Changing a nanobody against a VOC domain protein, one side chain at a time

The target was a VOC domain-containing protein from Fundidesulfovibrio, possibly one domain of a longer chain. Its site was a patch of helices and loops, with a little strand alongside. Every verdict on binding here came from predicted structures, and nothing was measured.

Target sequence: MSAVSLTPNLMVENVHRAAAFWCGLLGFTFRMGVDSARGFHQALDPGADLVYAQFVSGSCEVMVQRRDSLGGELPLLAGRPTGGAFTLYLQVDDLEALHARLKDAVTTVKGPETAFYGMREWYVTDPDGTVVCLAQPAGA

Starting nanobody: QVQLVESGGGLVQVGGSLRLSCVVSGSISIYAIMGWYRQAPGKRREMVADIYVDGDADYAGSVKGRFTISRDNAKKTSYLQMNNVKPEDTGVYYCRLLGLNKYWGQGTQVTVSS

Predicted complex (target, then binder):
């Protein structure tokens, strides 16, 4: 057997804040969301009480789920801080342009800097403390 | 073309209230974050408040509990209600729109006097 796909599902406090980061700042597309009444949304509705959403960019997908919904399904996670102990490695097509636009608007954890393995890397946090490495091959 | 126009600045007495408005013209993303920033004489521009499309907001510690940011998505307008103002609130207030592009307004002066 081989894996077909892998998609992170991030615990978040507010799905609209997550959409502002992933869609508003990083250019992902809101594919769908689910509200607290199990209603389905094909476009972001600012008035909806969203508990889940899917964001996509090409072959990349990120899912987000609000604490009460995810913690209700998986009680083990209910009391954990958002953000986790991992990083998401996101290769982008123009890191320098992204940095110039966002450097004063998002929290920098590290960089931009060139790693010894030849990647230009900028570590930031999303609204819930998830660490995202925005990366591009050096000299690309 | 996106433009941001602030209004509502002026002179206000210590302990008083003032309401700033920022109207966005042009097409904007529903995901865009609206915000207010300020610059006091001789200091760097600093964040005052940010507001998301659903009305959720973040505040600088120095204004939390005194200022309230709000937005009207239909009018593409953000508001900053400034209550119990202090001398240190004096400065030029800028609205900002942040999304796939970053836009600033021209600024509006707020002067707090005793």
């Amino acid at each position: 057997m081989s894996a077909v796909s892998l998609t992170p599902n991030l615990m978040v406090e507010n799905v609209h804040r997550a959409a502002a980061f992933w869609c508003g700042l990083l250019g992902f597309t809101f594919r769908m969301g689910v509200d607290s009444a199990r209603g389905f949304h094909q476009a972001l509705d600012p008035g909806a009480d969203l508990v889940y959403a899917q964001f996509v960019s090409g072959s990349c997908e990120v899912m987000v789920q609000r604490r009460d919904s995810l913690g209700g399904e998986l009680p083990l996670l209910a009391g954990r801080p958002t953000g986790g102990a991992f990083t998401l490695y996101l290769q982008v097509d123009d890191l320098e342009a992204l940095h110039a636009r966002l450097k004063d608007a998002v929290t920098t954890v590290k960089g931009p800097e060139t790693a010894f393995y030849g990647m230009r890397e900028w570590y930031v946090t999303d609204p819930d403390g998830t660490v995202v490495c925005l990366a591009q091959p050096a000299g690309a | 073309q996106v433009q941001l126009v602030e209004s509502g600045g002026g002179l206000v007495q210590v302990g008083g209230s003032l309401r700033l408005s920022c109207v966005v013209s042009g097409s904007i993303s529903i995901y865009a974050i609206m915000g207010w920033y300020r610059q006091a004489p001789g200091k760097r521009r600093e964040m005052v408040a940010d507001i998301y499309v659903d009305g959720d907001a973040d505040y600088a510690g120095s204004v939390k509990g005194r200022f309230t940011i709000s937005r009207d998505n239909a009018k593409k307008t953000s508001y900053l209600q400034m209550n119990n103002v202090k001398p240190e609130d004096t400065g030029v207030y800028y609205c900002r729109l942040l999304g796939l592009n970053k836009y600033w307004g021209q600024g509006t002066q707020v002067t707090v006097s005793s």

Residues are numbered sequentially along each chain, without an antibody scheme. Each mutant carried one swap in the nanobody and was compared with the incumbent, the best design up to then.

Here's what Y31M did to this binder: it sharply lowered predicted affinity. In CDR1, Tyr31 had lain against the target's Ala19, Cys23, Gly24, Phe30 and Leu44. Methionine left no reliable binding pose, perhaps because a flexible chain could not replace that broad ring.

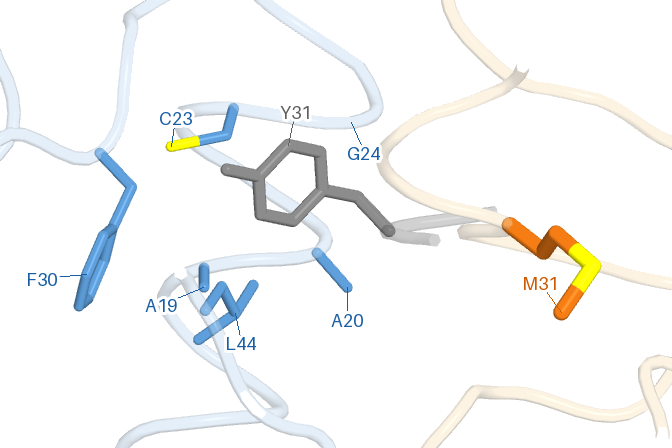
Y31M near the target's Ala19, Cys23, Gly24, Phe30 and Leu44, with the old side chain gray, the new one orange and target residues blue. Throughout, dashed lines are the polar contacts of just the one model drawn; the discussion ignores those that don't recur across predictions.

The complex bearing L100Q was predicted to be tighter than the incumbent's. In CDR3, Leu100 had used only its backbone to hydrogen-bond with the target's Gly24 and Arg101. Glutamine kept those bonds and added side-chain ones to the backbone of Gly24 and Leu25, a plausible source of the gain. The swap was kept.

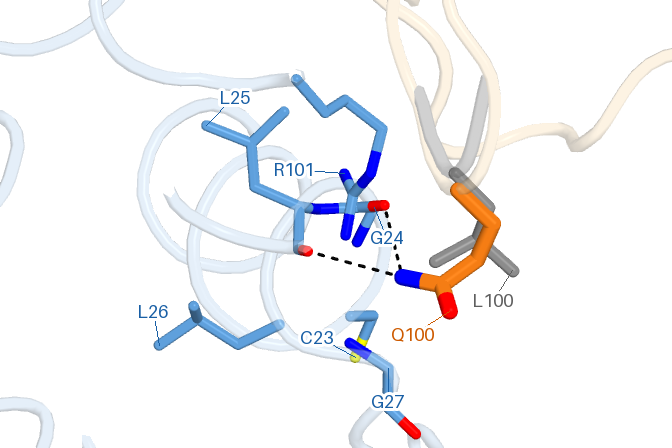
L100Q beside the target's Gly24, Leu25 and Arg101.

When it came to Q100I, modelled binding got worse. Isoleucine preserved the backbone bonds but, like leucine, offered no side-chain contact of its own, which probably cost it. The binder's Lys102 also lost a hydrogen bond to the target's Arg101, although Leu98 picked up the target's Ala105.

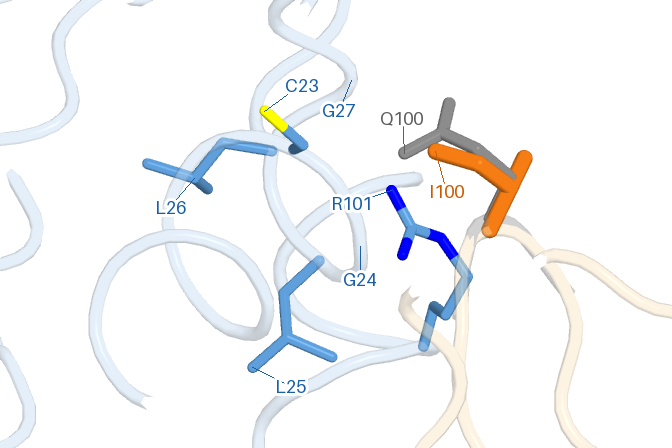
Q100I beside the target's Gly24, Leu25 and Arg101.

V53A lowered predicted affinity. Val53 in CDR2 had touched both His16 and Pro46 of the target. Alanine, two carbons smaller, reached only Pro46, suggesting that valine's bulk was needed to span the pair.

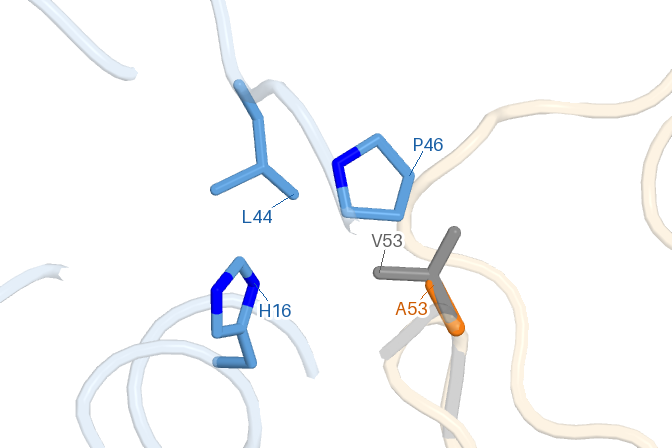
V53A with the target's His16, Leu44 and Pro46.

With I30V, the complex was expected to be tighter. Both side chains at this CDR1 position rested on the target's hydrophobic Leu44 and Pro46, so the contacts did not explain the gain. Val30 joined Gln100 in the incumbent.

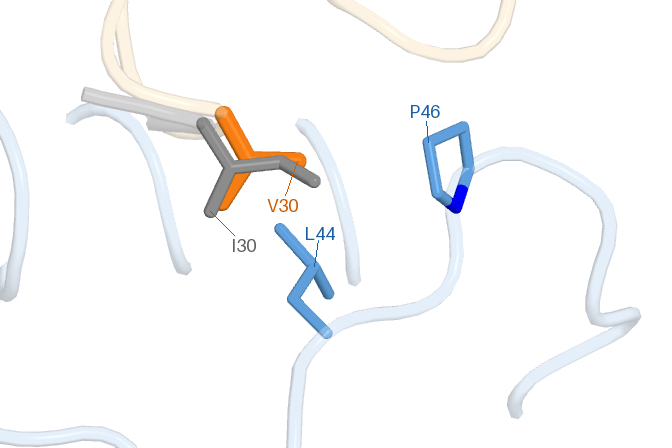
I30V next to the target's Leu44 and Pro46.

As for I33T, computed binding got much worse. Ile33 in CDR1 had sat against the target's Ala20, and the mutant could not be placed with confidence. Threonine is also branched, but shorter and polar, and likely a poor partner for alanine's methyl group.

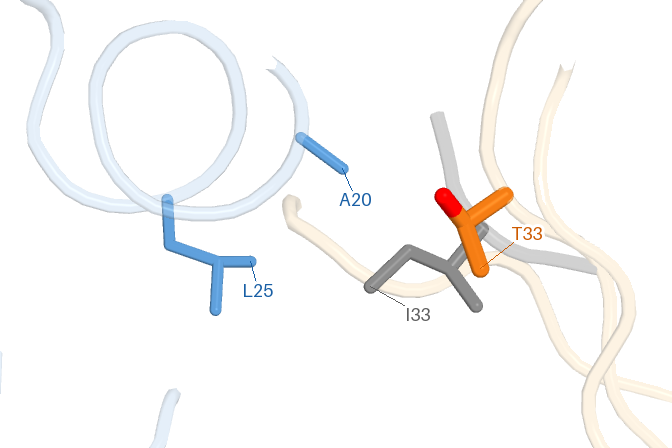
I33T near the target's Ala20 and Leu25, with the mutant laid onto the earlier design's pose.

R96Q left predicted affinity about the same. Arg96 in CDR3 had only grazed the target's Ala105, and glutamine made no consistent contact, so the charge seemed to matter little. The incumbent kept arginine.

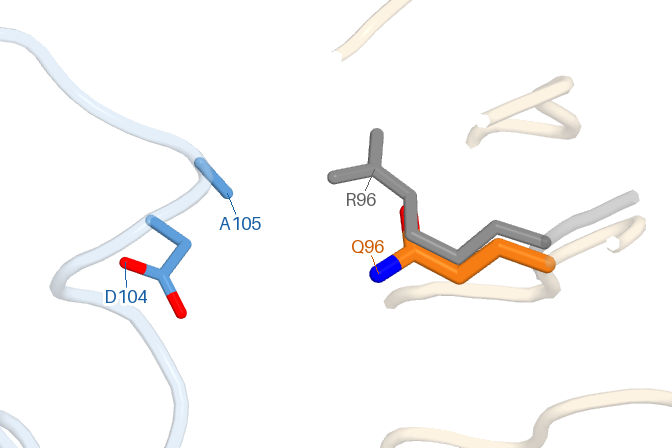
R96Q near the target's Asp104 and Ala105.

The Y31W complex was predicted to be far looser. Tyrosine's contacts, from the target's Ala19 to Leu44, gave way to no dependable pose. Aromatic character alone was apparently insufficient, and the larger double ring may not have fitted.

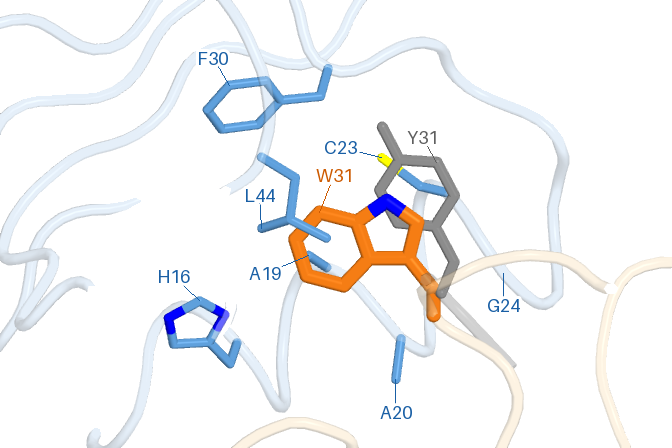
Y31W among the target's Ala19, Cys23, Gly24, Phe30 and Leu44.

With D58Y, modelled binding got much worse. Asp58 in CDR2 had formed a salt bridge with the target's Arg17. Tyrosine still touched and hydrogen-bonded to the arginine, but carried no charge, and the binder's Asp56 lost its own bridge to Arg17 too. Leaving that positive charge unpaired was the likely problem.

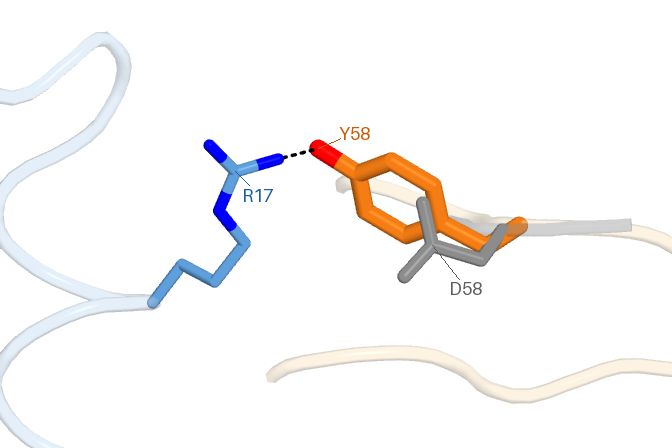
D58Y facing the target's Arg17.

Here's what Q100W did: it kept predicted affinity roughly unchanged. Tryptophan gave up glutamine's side-chain hydrogen bonds and instead leaned on the target's Leu25, Gly27 and Arg101. Elsewhere in the binder, Leu98 reached the target's Ala105, while Gly99 and Lys102 lost bonds to Arg101. New packing seemed to offset lost bonds, and glutamine stayed.

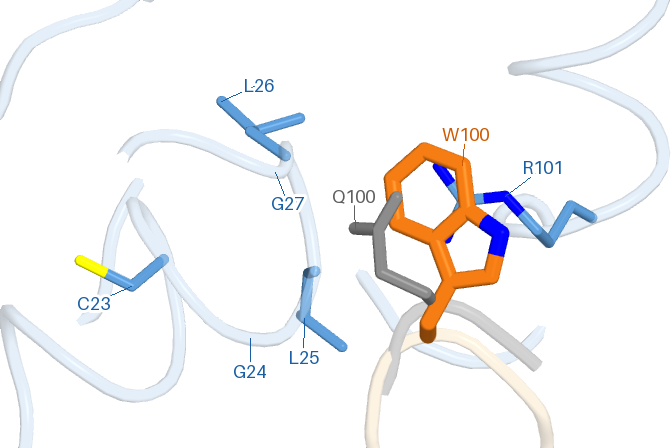
Q100W beside the target's Gly24, Leu25, Gly27 and Arg101.

The complex carrying D56W was predicted to be tighter. Asp56 in CDR2 had hydrogen-bonded to the target's Asn14 and paired with Arg17, whereas tryptophan lay against Glu13 and Asn14. A broad ring may have suited this loop better than a second acid beside Asp58.

Other contacts shifted too. The binder's Asp54 gained a hydrogen bond to the target's His16 and Leu98 met Ala105, while the binder's Gln100 and Lys102 lost bonds to the backbone of Leu25 and Arg101, respectively. Trp56 was carried forward.

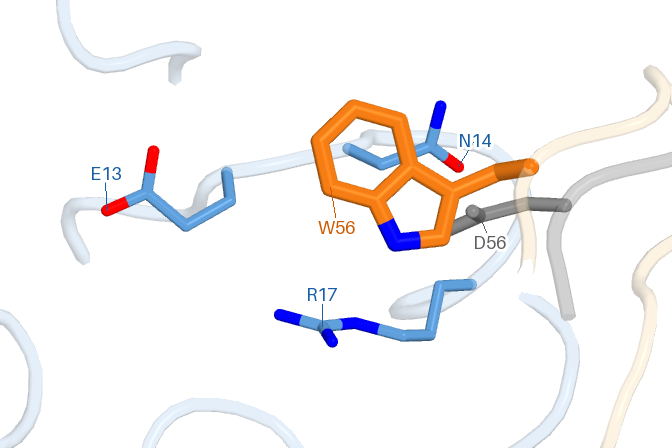
D56W with the target's Glu13, Asn14 and Arg17.

When it came to W56F, computed binding stayed about where it was. Phenylalanine held on to the target's Asn14 and traded Glu13 for Arg17. A smaller aromatic ring evidently served as well, but tryptophan remained.

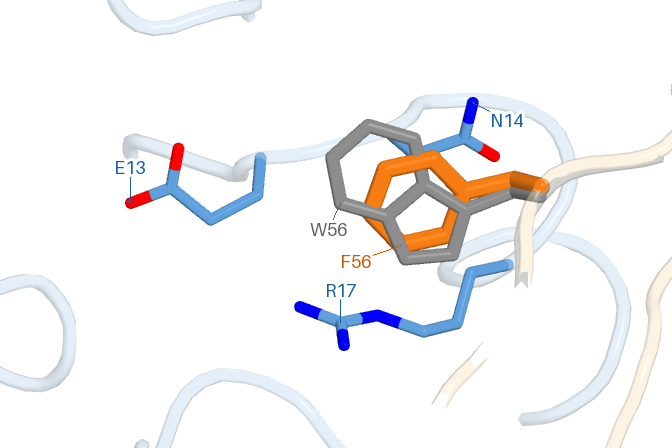
W56F with the target's Glu13, Asn14 and Arg17.

Q100M made little difference to predicted affinity. In this incumbent, Gln100 held only a backbone hydrogen bond to the target's Arg101. Methionine kept it, added a backbone bond to Gly24 and nestled against Arg101, but the binder's Lys102 lost a salt bridge with the target's Asp104. The changes may have cancelled out, and the swap was dropped.

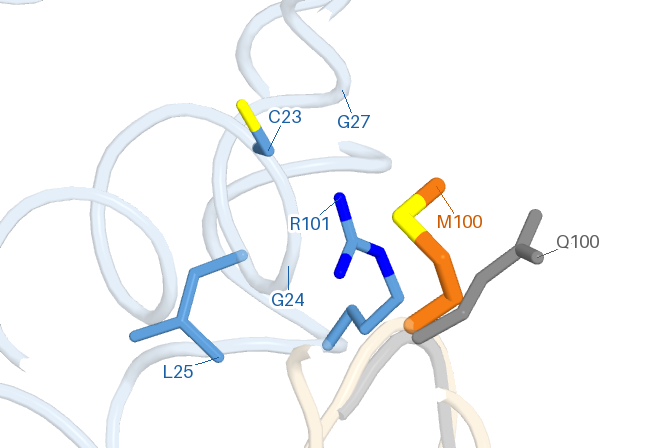
Q100M beside the target's Gly24, Leu25 and Arg101.

The Y31S complex was expected to be far looser. Serine touched only the target's Ala20, abandoning tyrosine's whole patch. The binder's Val53 lost the target's Pro46 and Asp54 lost His16, while its Ile33 and framework Tyr37 found Leu25 and Asp104, respectively. Together with methionine and tryptophan, this suggested that tyrosine's particular size and shape seated the nanobody.

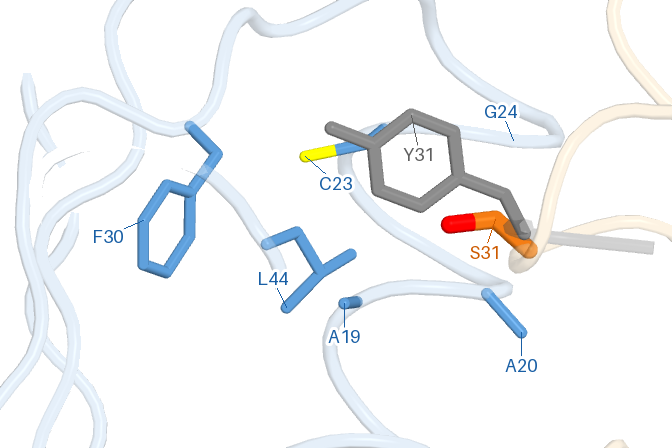
Y31S among the target's Ala19, Ala20, Cys23, Gly24, Phe30 and Leu44.

As for Y52L, modelled binding got much worse. Tyr52 in CDR2 had covered the target's Arg17 and Ala20, but leucine reached only Arg17. The binder's Asp58 also lost its salt bridge to Arg17, and Val53 came away from His16. The ring may have held the arginine in position for its acidic partner.

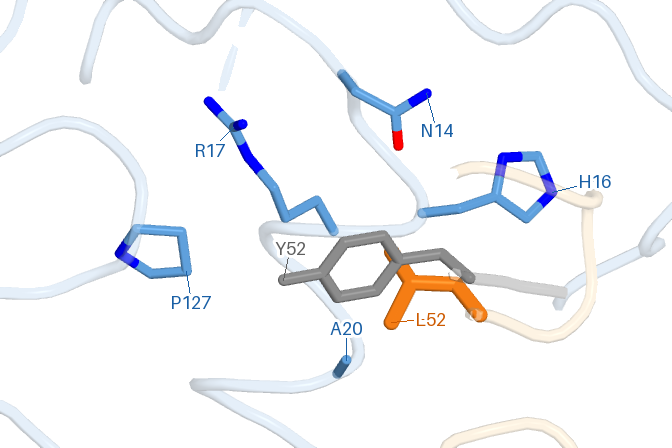
Y52L near the target's His16, Arg17 and Ala20.

Here's what I33L did: it lowered predicted affinity. Moving the side chain's branch exchanged contact with the target's Ala20 for Leu25. Given the threonine result, this spot seemed to need both isoleucine's hydrophobicity and its shape.

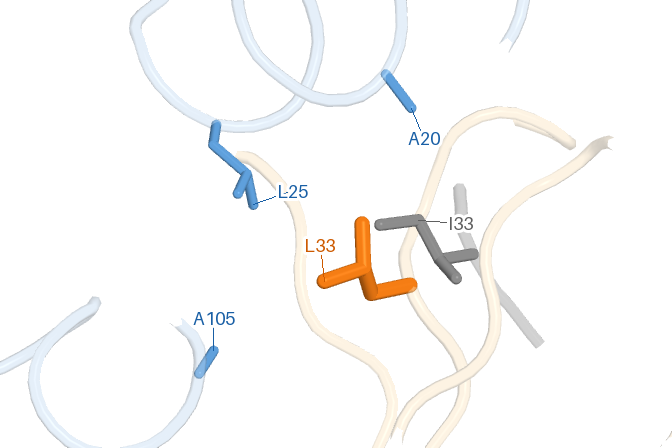
I33L near the target's Ala20, Leu25 and Ala105.

The complex bearing W56L was predicted to be looser. Leucine left the target's Glu13 and touched Asn14 and Arg17, just as phenylalanine had without penalty. The partners alone therefore did not explain the drop, but a flat ring may have covered them better.

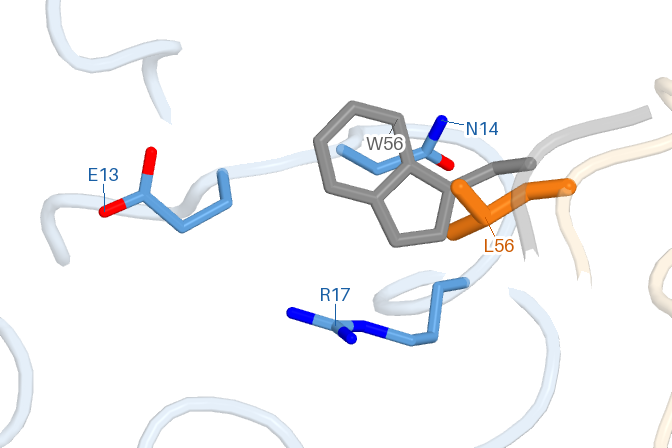
W56L with the target's Glu13, Asn14 and Arg17.

With G99S, computed binding stayed about where it was. Glycine and serine alike only brushed the target's Gly24, Leu25 and Arg101 from this CDR3 position. There seemed to be room for a small side chain but no reward, so glycine stayed.

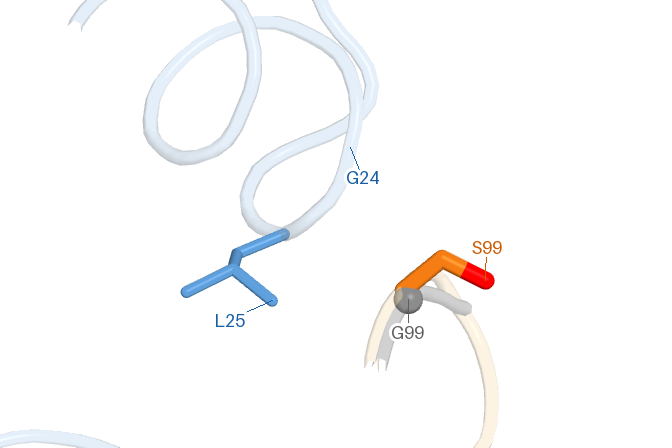
G99S beside the target's Gly24 and Leu25.

The best design overall was I30V+D56W+L100Q. It had a confidently modelled interface and was predicted to bind far better than the starting nanobody.

Final sequence: QVQLVESGGGLVQVGGSLRLSCVVSGSISVYAIMGWYRQAPGKRREMVADIYVDGWADYAGSVKGRFTISRDNAKKTSYLQMNNVKPEDTGVYYCRLLGQNKYWGQGTQVTVSS

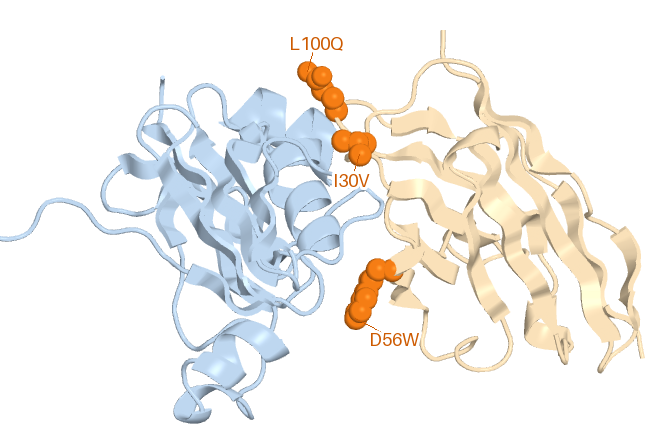
The whole final complex, with the target pale blue, the binder pale orange and the side chains changed by I30V+D56W+L100Q as orange spheres.

The predictions favored a binder built around closely fitted side chains in CDR1 and CDR2. Tyr31 filled the patch between the target's Ala19, Cys23, Gly24, Phe30 and Leu44, and Ile33 met Ala20. The binder's Tyr52 and Asp58 supplied a ring and a negative charge for the target's Arg17. Valine suited binder positions 30 and 53, against the target's Leu44, Pro46 and His16, and position 56 preferred an aromatic ring over the target's Asn14.

CDR3 was more forgiving in the models. Glutamine, tryptophan and methionine all served at position 100, near the target's Gly24 and Arg101, and the swaps at 96 and 99 changed little. The predictions argued against replacing either Tyr31 or Tyr52, removing the charge at 58, making 33 polar or differently branched, shrinking 53, and using leucine at 56 or leucine or isoleucine at 100.